The target was a TfoX N-terminal domain-containing protein from Pseudomonadota.

Target sequence: MRARSEYLDWLIDELAPLGPIRARRMFGAWGLYCDEAFFAIVDDDVLYLKADDVSRAAFVAAATRPFSYAVRGKTQTMSYYTLPDAALDDTSELLRWARTAFEAALRAQATKRKS

Starting minibinder: SELIEKAKKIVERLKKFEIKDEDSLSEAIDLAYELFQLITKSPEFDEHKEEAVSLFEEGISQIKEKIKNVPNINEDDIEITLEFLQILLNLLKQ

Predicted complex (target, then binder):
């Protein structure tokens, strides 16, 4: 079982103003939930934030990178983007970007409940 | 082959594995990821690609079947699990 890193513990503490945070091990990484909505992945101490059609342009404009799996020269990506460099040492920016990801997760949940 | 024999053992472990909550779902996901890494890191993968991919499909099919019957499981847990498993499968099939 992979233990939680010092970075992950710090990140959870910093994100607490967003709402109740839960971390879960998955696929060699950590998934993060706020109010039980899945909004982020932490892999190798890098935070990747959920983006959707509403928010993706903002992440791209900030020169972020998508989460990807690469094996044997082939790549698959997911719509989760790195935290912009400007937010790395700025807690208010970290929370702003994380809230953007949480809102994307809430929109995804709202879409699924509409059937 | 050593790849195929080891992959079959992991699939058999998945078939016997009980998923009843988020913790046991995480354990099953870890086992599926172990299977993925075994396959992708093997020098035998190209030679046995079709059989290795079929075994991975069988393994993830066990997880998909089992999570349907877990009461009170978080719907986001189900969706992110299925999304990750599909990403891994797509990587093997490319």
């Amino acid at each position: 079982m992979r233990a939680r890193s010092e970075y992950l513990d710090w990140l959870i503490d910093e994100l607490a103003p967003l709402g109740p945070i839960r971390a879960r091990r998955m696929f060699g990484a950590w998934g993060l939930y706020c109010d039980e909505a899945f909004f982020a992945i932490v892999d190798d101490d890098v935070l990747y934030l959920k983006a959707d059609d509403v928010s993706r342009a903002a992440f791209v404009a900030a020169a972020t990178r998508p989460f990807s799996y690469a094996v044997r020269g082939k790549t698959q990506t997911m719509s989760y983007y790195t935290l912009p460099d400007a937010a790395l040492d700025d807690t208010s920016e970290l929370l702003r970007w994380a809230r953007t990801a949480f809102e994307a997760a809430l929109r995804a949940q709202a879409t699924k409940r509409k059937s | 082959s050593e790849l195929i024999e080891k992959a079959k053992k992991i699939v058999e472990r998945l078939k016997k594995f009980e998923i009843k909550d988020e913790d046991s779902l995480s354990e099953a996901i870890d086992l599926a990821y172990e299977l993925f890494q075994l396959i992708t890191k093997s020098p035998e993968f190209d030679e046995h690609k079709e059989e290795a991919v079929s075994l991975f499909e069988e393994g993830i099919s066990q997880i998909k079947e089992k999570i349907k019957n877990v009461p009170n499981i978080n719907e986001d847990d189900i969706e992110i699990t299925l999304e990750f498993l599909q990403i891994l499968l797509n990587l093997l099939k490319q």

All structures here were predicted, and every verdict on binding was computed from them rather than measured.

The first mutant changed D to E at position 30 and I to V at position 87. Applied to this binder, the pair was predicted to benefit binding. In the binder's second helix, E30 kept the salt bridge to target R25 and also lay against that arginine, probably thanks to its extra reach. In the fourth helix, the smaller V87 stayed on target M78 but left Q76. Neither substitution was tested alone, and both were carried into the running best.

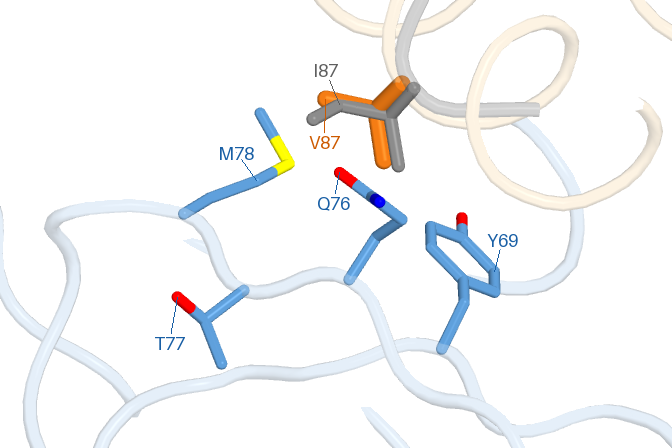
I to V at position 87, with the old side chain in gray, the new one in orange and target Y69, Q76, T77 and M78 in blue. Throughout, dashed lines are the polar contacts of just the one model drawn; the text goes by what most predictions agree on, which may be fewer bonds.

With F to V at position 84, predicted affinity roughly equaled that of the running best. This fourth-helix position lost target M26 and I41 but still touched F27, Y69 and M78, so a smaller hydrophobic side chain apparently covered enough of the patch. The substitution was not kept.

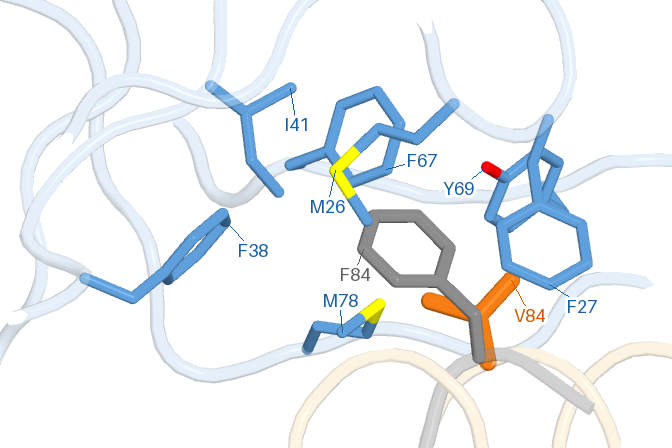
F to V at position 84, among target M26, F27, I41, Y69 and M78.

Against the running best, a mutant with I to F at position 29, D to V at position 77 and N to Q at position 90 lost on predicted affinity. Binder D77 had formed salt bridges with target R22 and R24 and a hydrogen bond with target Y33, none of which valine could supply. That seemed the likeliest cost, although binder F29 also lost target M26. Binder Q90 stayed against target Q76.

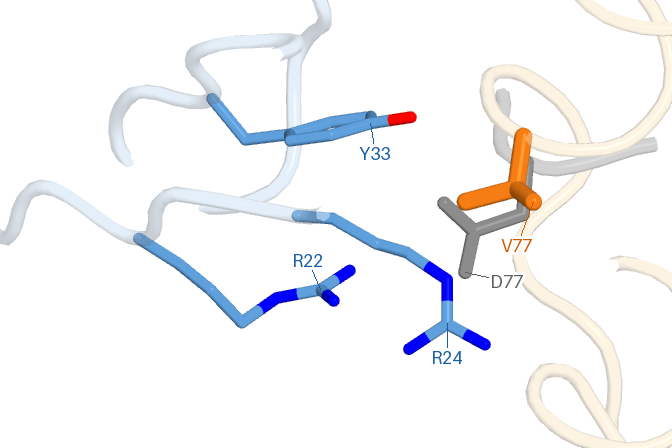
D to V at position 77, beside target R22, R24 and Y33.

Placed in the running best, D to F at position 76, L to S at position 91 and Q to F at position 94 seemed strongly unfavorable to modelled binding. Binder F76 gave up hydrogen bonds to target Q109 and the F38 backbone. Binder L91 had rested on target Y69, V71 and K74 through Q76, whereas serine reached only Q76. At the binder's tip, F94 retained just a backbone hydrogen bond to target K74. The three effects could not be separated.

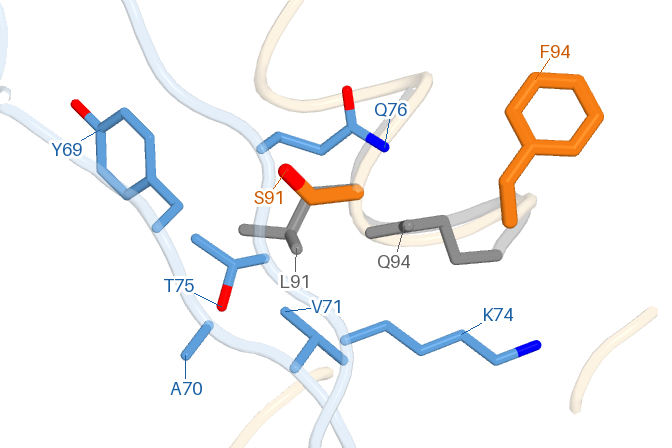
L to S at position 91 and Q to F at position 94, near target Y69, V71, K74 and Q76.

On its own, L to Y at position 85 was predicted to be detrimental to binding. The leucine, in the binder's fourth helix, had sat against target F27, which the tyrosine only grazed. A rigid ring with a polar tip may have fitted beside that phenylalanine less well than a flexible hydrocarbon chain.

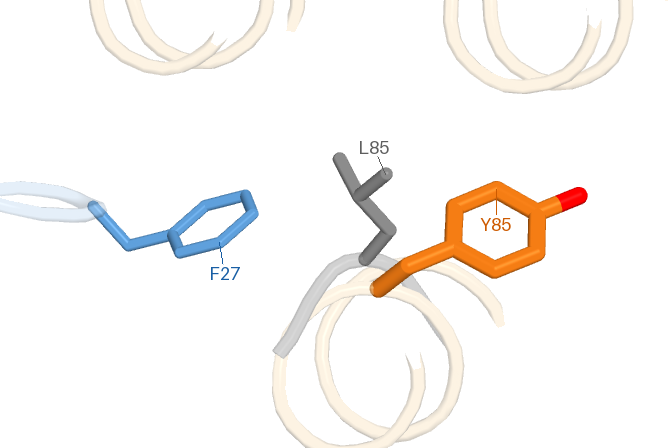
L to Y at position 85, next to target F27.

The computed affinity conferred by F to Q at position 45 and L to Y at position 91 trailed far behind that of the running best. In the binder's third helix, F45 had lain against target R72, but glutamine hardly reached it. Binder Y91 gained a hydrogen bond to the backbone of target V71, while binder F36 and T40 both lost contact with that valine. The larger ring may have pushed this stretch of the target away, though losing F45 could also have loosened it.

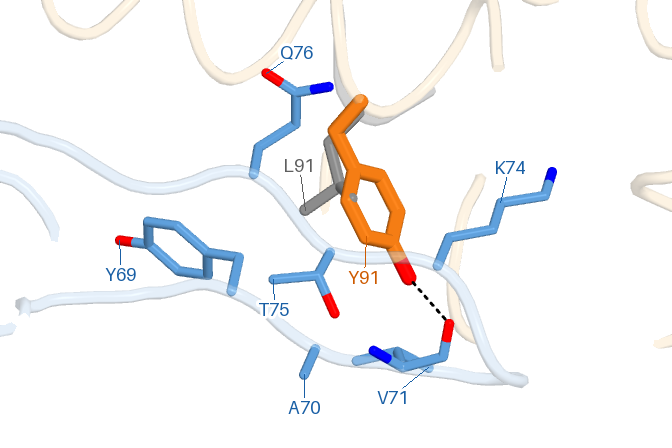
L to Y at position 91, near target Y69, V71, K74 and Q76.

Set against the running best, the mutant with D to E at position 46, L to H at position 91 and Q to Y at position 94 lost heavily on predicted affinity. The original residues had supplied a salt bridge to target R72 and contacts around target Y69, K74 and Q76. The mutant could not be placed reliably on the target, so no new contacts were available to explain the result.

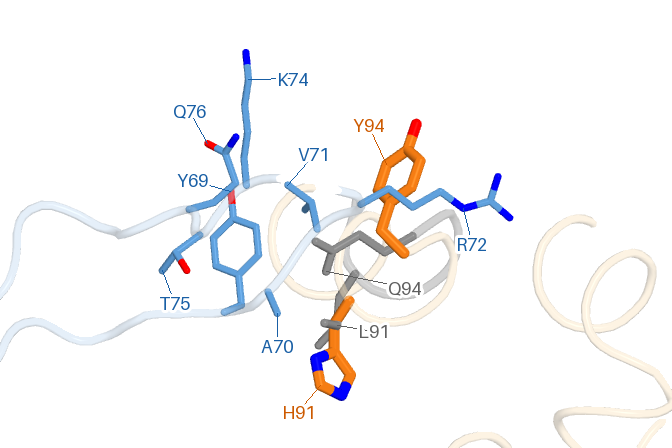
L to H at position 91 and Q to Y at position 94, with target Y69, V71, R72, K74 and Q76.

Together, E to V at position 30 and D to L at position 77 appeared highly unfavorable to predicted binding. Binder V30 lost the salt bridge to target R25 and found no stable partner. Binder L77 traded its polar links to target R22, R24 and Y33 for a contact with M26. Taking two acids away from an arginine-rich strand plausibly cost more than the new hydrophobic contacts returned.

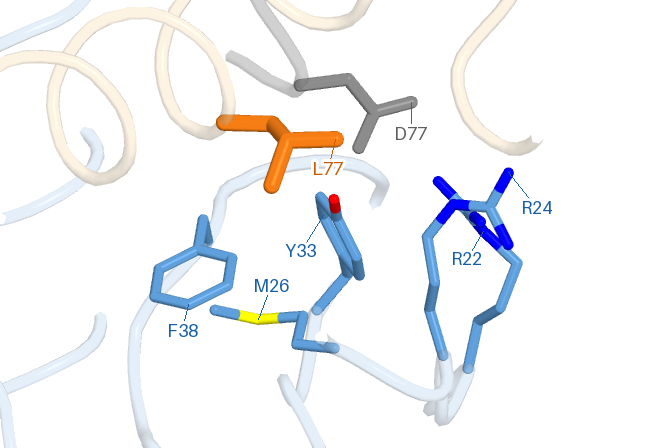
D to L at position 77, among target R22, R24, M26, Y33 and F38.

Applied together, F to Y at position 45, I to P at position 80 and F to L at position 84 were predicted to be very detrimental to binding. Binder Y45 still met target R72, and binder L84 kept most of its hydrophobic neighbors. Binder P80 stayed on target F38 but lost M26. Proline was the main suspect, since it disrupts a helix's backbone hydrogen bonds and position 84 had already tolerated a smaller residue.

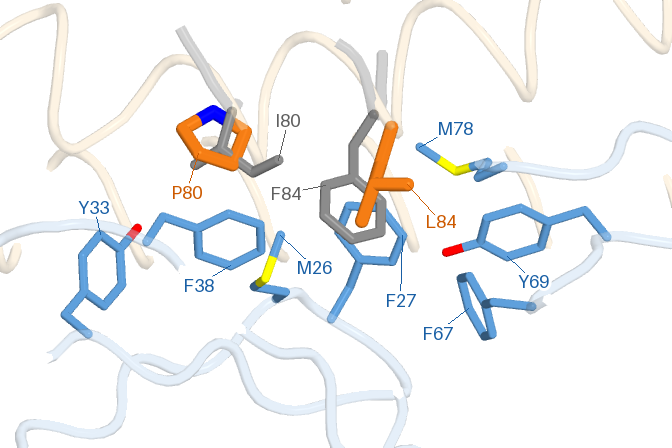
F to L at position 84 and I to P at position 80, facing target M26, F27, F38, Y69 and M78.

The expected affinity conferred by T to S at position 40, N to Q at position 74 and L to A at position 91 exceeded that of the running best. The edited residues did not explain why: binder S40 kept target V71, binder Q74 lost its hydrogen bonds to target E36, and binder A91 touched only target Q76. Elsewhere, however, binder F36 gained target Y69, and binder F45 and L92 gained target V71. The smaller side chains may have let the surfaces settle closer. All three substitutions were carried forward.

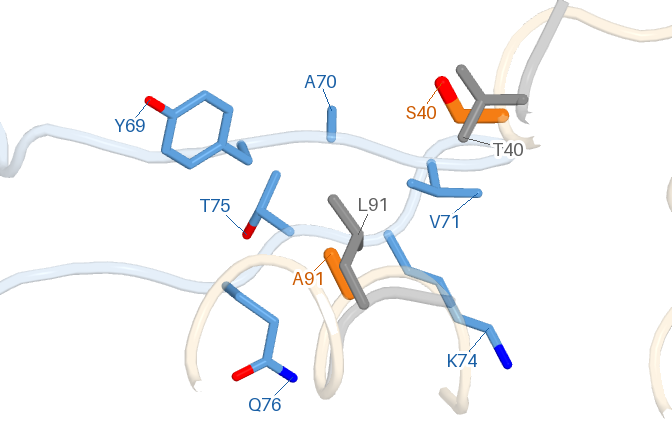
L to A at position 91 and T to S at position 40, near target Y69, V71 and Q76.

Against this new running best, E to Q at position 22, Y to R at position 33 and D to G at position 76 lost by a wide margin on modelled affinity. Binder Q22 gave up the salt bridge to target R22, and binder G76 made no lasting contact. Binder R33 still touched target F27 and G28. Each substitution made the binder more positive, probably a poor match for the target's arginines, and binder E30 and D77 lost salt bridges too.

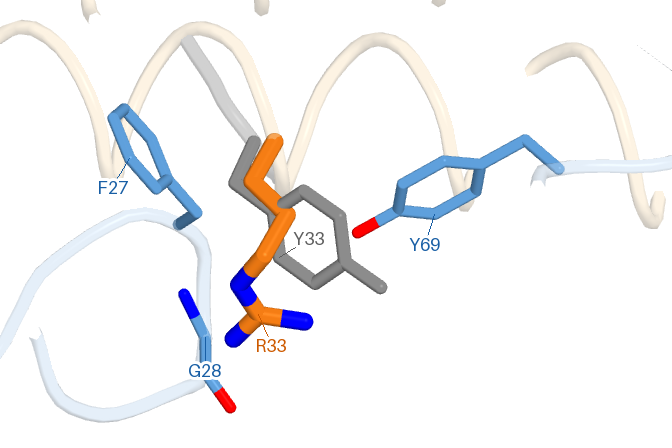
Y to R at binder position 33, beside target F27, G28 and Y69.

Placing Q to H at position 74, L to V at position 88 and Q to D at position 94 in the running best seemed very unfavorable to computed binding. Binder H74 gained a hydrogen bond to target E36, and binder D94 formed a salt bridge with target K74. However, D94 no longer reached target Q76, and the binder's shorter V88 lost target F27. The new polar links apparently could not make up for the lost packing.

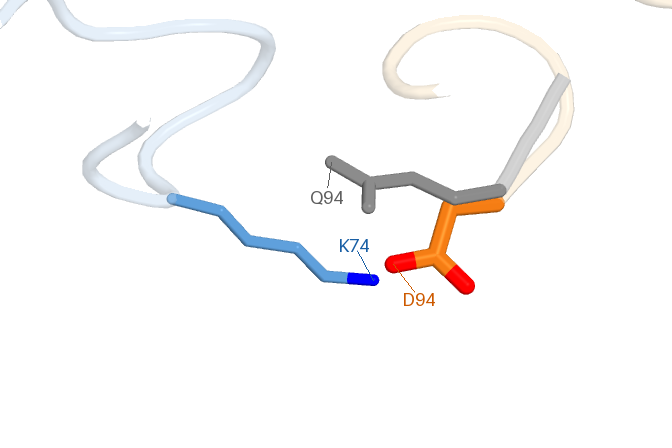
Q to D at position 94 near target K74, with the old binder laid onto the new pose.

Applied alone, I to Q at position 29 was predicted to be strongly beneficial for binding. In the binder's second helix, glutamine preserved isoleucine's contacts with target M26 and F27 and added a hydrogen bond to target R24. Its hydrocarbon stem and polar tip seemed to suit this border between oily and charged surface. Next door, binder E30 switched its salt bridge from target R25 to R2 and gained a hydrogen bond to the target's M26 backbone. This mutant became the running best.

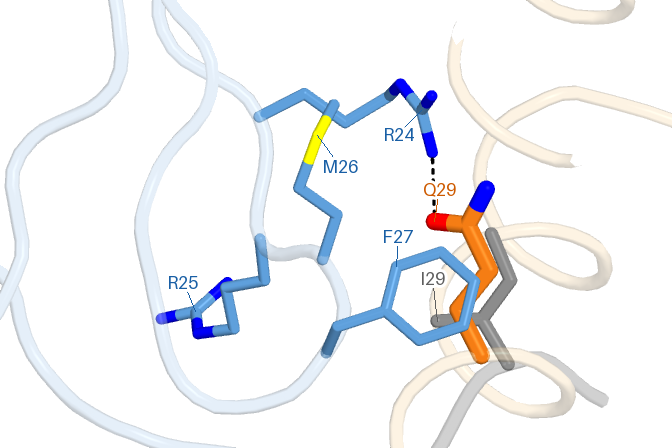
I to Q at position 29, alongside target R24, R25, M26 and F27.

The predicted affinity conferred by D to N at position 76 about matched that of the running best. The binder's aspartate had hydrogen bonded to target Q109 and the F38 backbone, while asparagine turned to the backbone of target E36. The charge itself therefore seemed dispensable here. The running best kept D76.

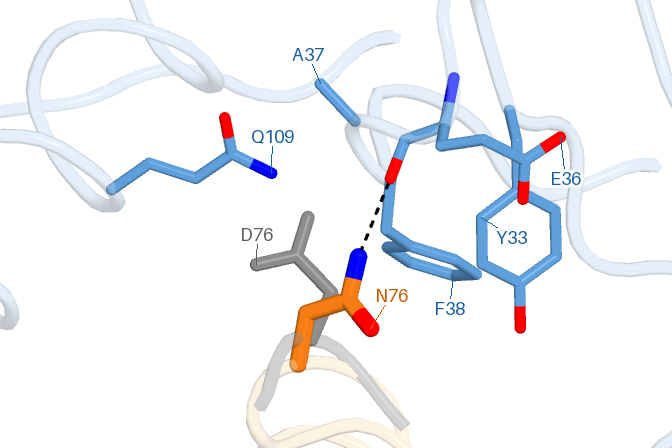
D to N at binder position 76, near target E36, F38 and Q109.

Against the running best, the mutant with Q to E at position 29 and I to F at position 80 lost on expected affinity. The new contacts looked attractive and did not explain this: binder E29 formed a salt bridge with target R24, and binder F80 added target I41 and M78. Yet binder E30 and D76 lost hydrogen bonds to the target backbone, hinting that the surrounding fit had been disturbed.

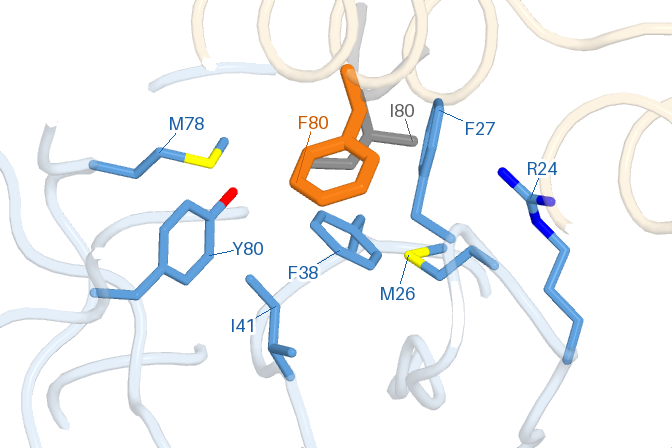
I to F at binder position 80, among target M26, F38, I41, M78 and Y80.

In the running best, D to Q at position 76, I to E at position 80 and A to W at position 91 seemed unfavorable to predicted binding. Binder Q76 moved to target Y33 and E36, and binder W91 spread across target F67, Y69 and Q76 through M78. Binder E80 reached target K112 but left M26 and Y80. Putting a charge in a hydrophobic position may have hurt, though it was not tested alone.

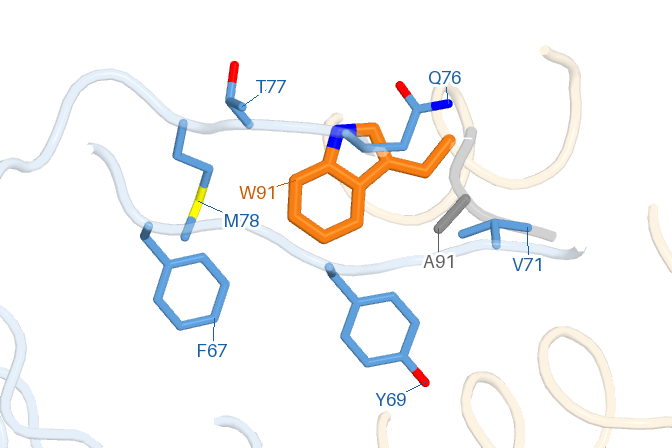
A to W at position 91, against target F67, Y69, Q76, T77 and M78.

The best design overall was the one that gained Q29, on top of E30, S40, Q74, V87 and A91. It was predicted to bind far better than the starting minibinder, with a confidently modelled interface.

Final sequence: SELIEKAKKIVERLKKFEIKDEDSLSEAQELAYELFQLISKSPEFDEHKEEAVSLFEEGISQIKEKIKNVPNIQEDDIEITLEFLQVLLNALKQ

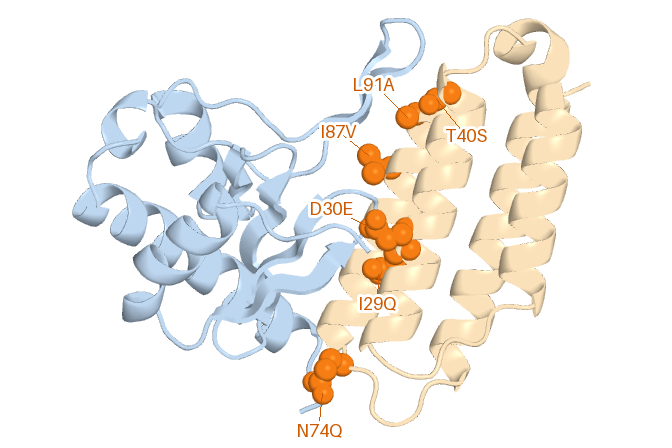
The final complex, with the target in pale blue, the binder in pale orange and side chains that differ from the start as orange spheres.

Along the target's arginine-rich strand, the predictions favored acidic and polar partners: binder E22 for target R22, binder D77 for target R24, and binder E30 for the strand's backbone and nearby target R2. Glutamine at binder position 29, bonding to target R24 while covering M26 and F27, was the only gain traced to a single substitution.

Over the target's hydrophobic patch of M26, F27, F38, Y69 and M78, they favored binder Y33, I80, F84, L85, V87 and L88, with valine tolerated at 84. Around target V71 through Q76, the preferred binder combination was aromatic F36 and F45, small S40 and A91, and a hydrogen-bonding Q94. Binder position 76 accepted aspartate or asparagine.

The predictions argued directly against tyrosine at binder position 85. With less certainty, because the substitutions came in groups, they also disfavored removing the acids that faced the arginines, putting proline, glutamate or phenylalanine at 80, putting a ring at 91, or replacing Q94.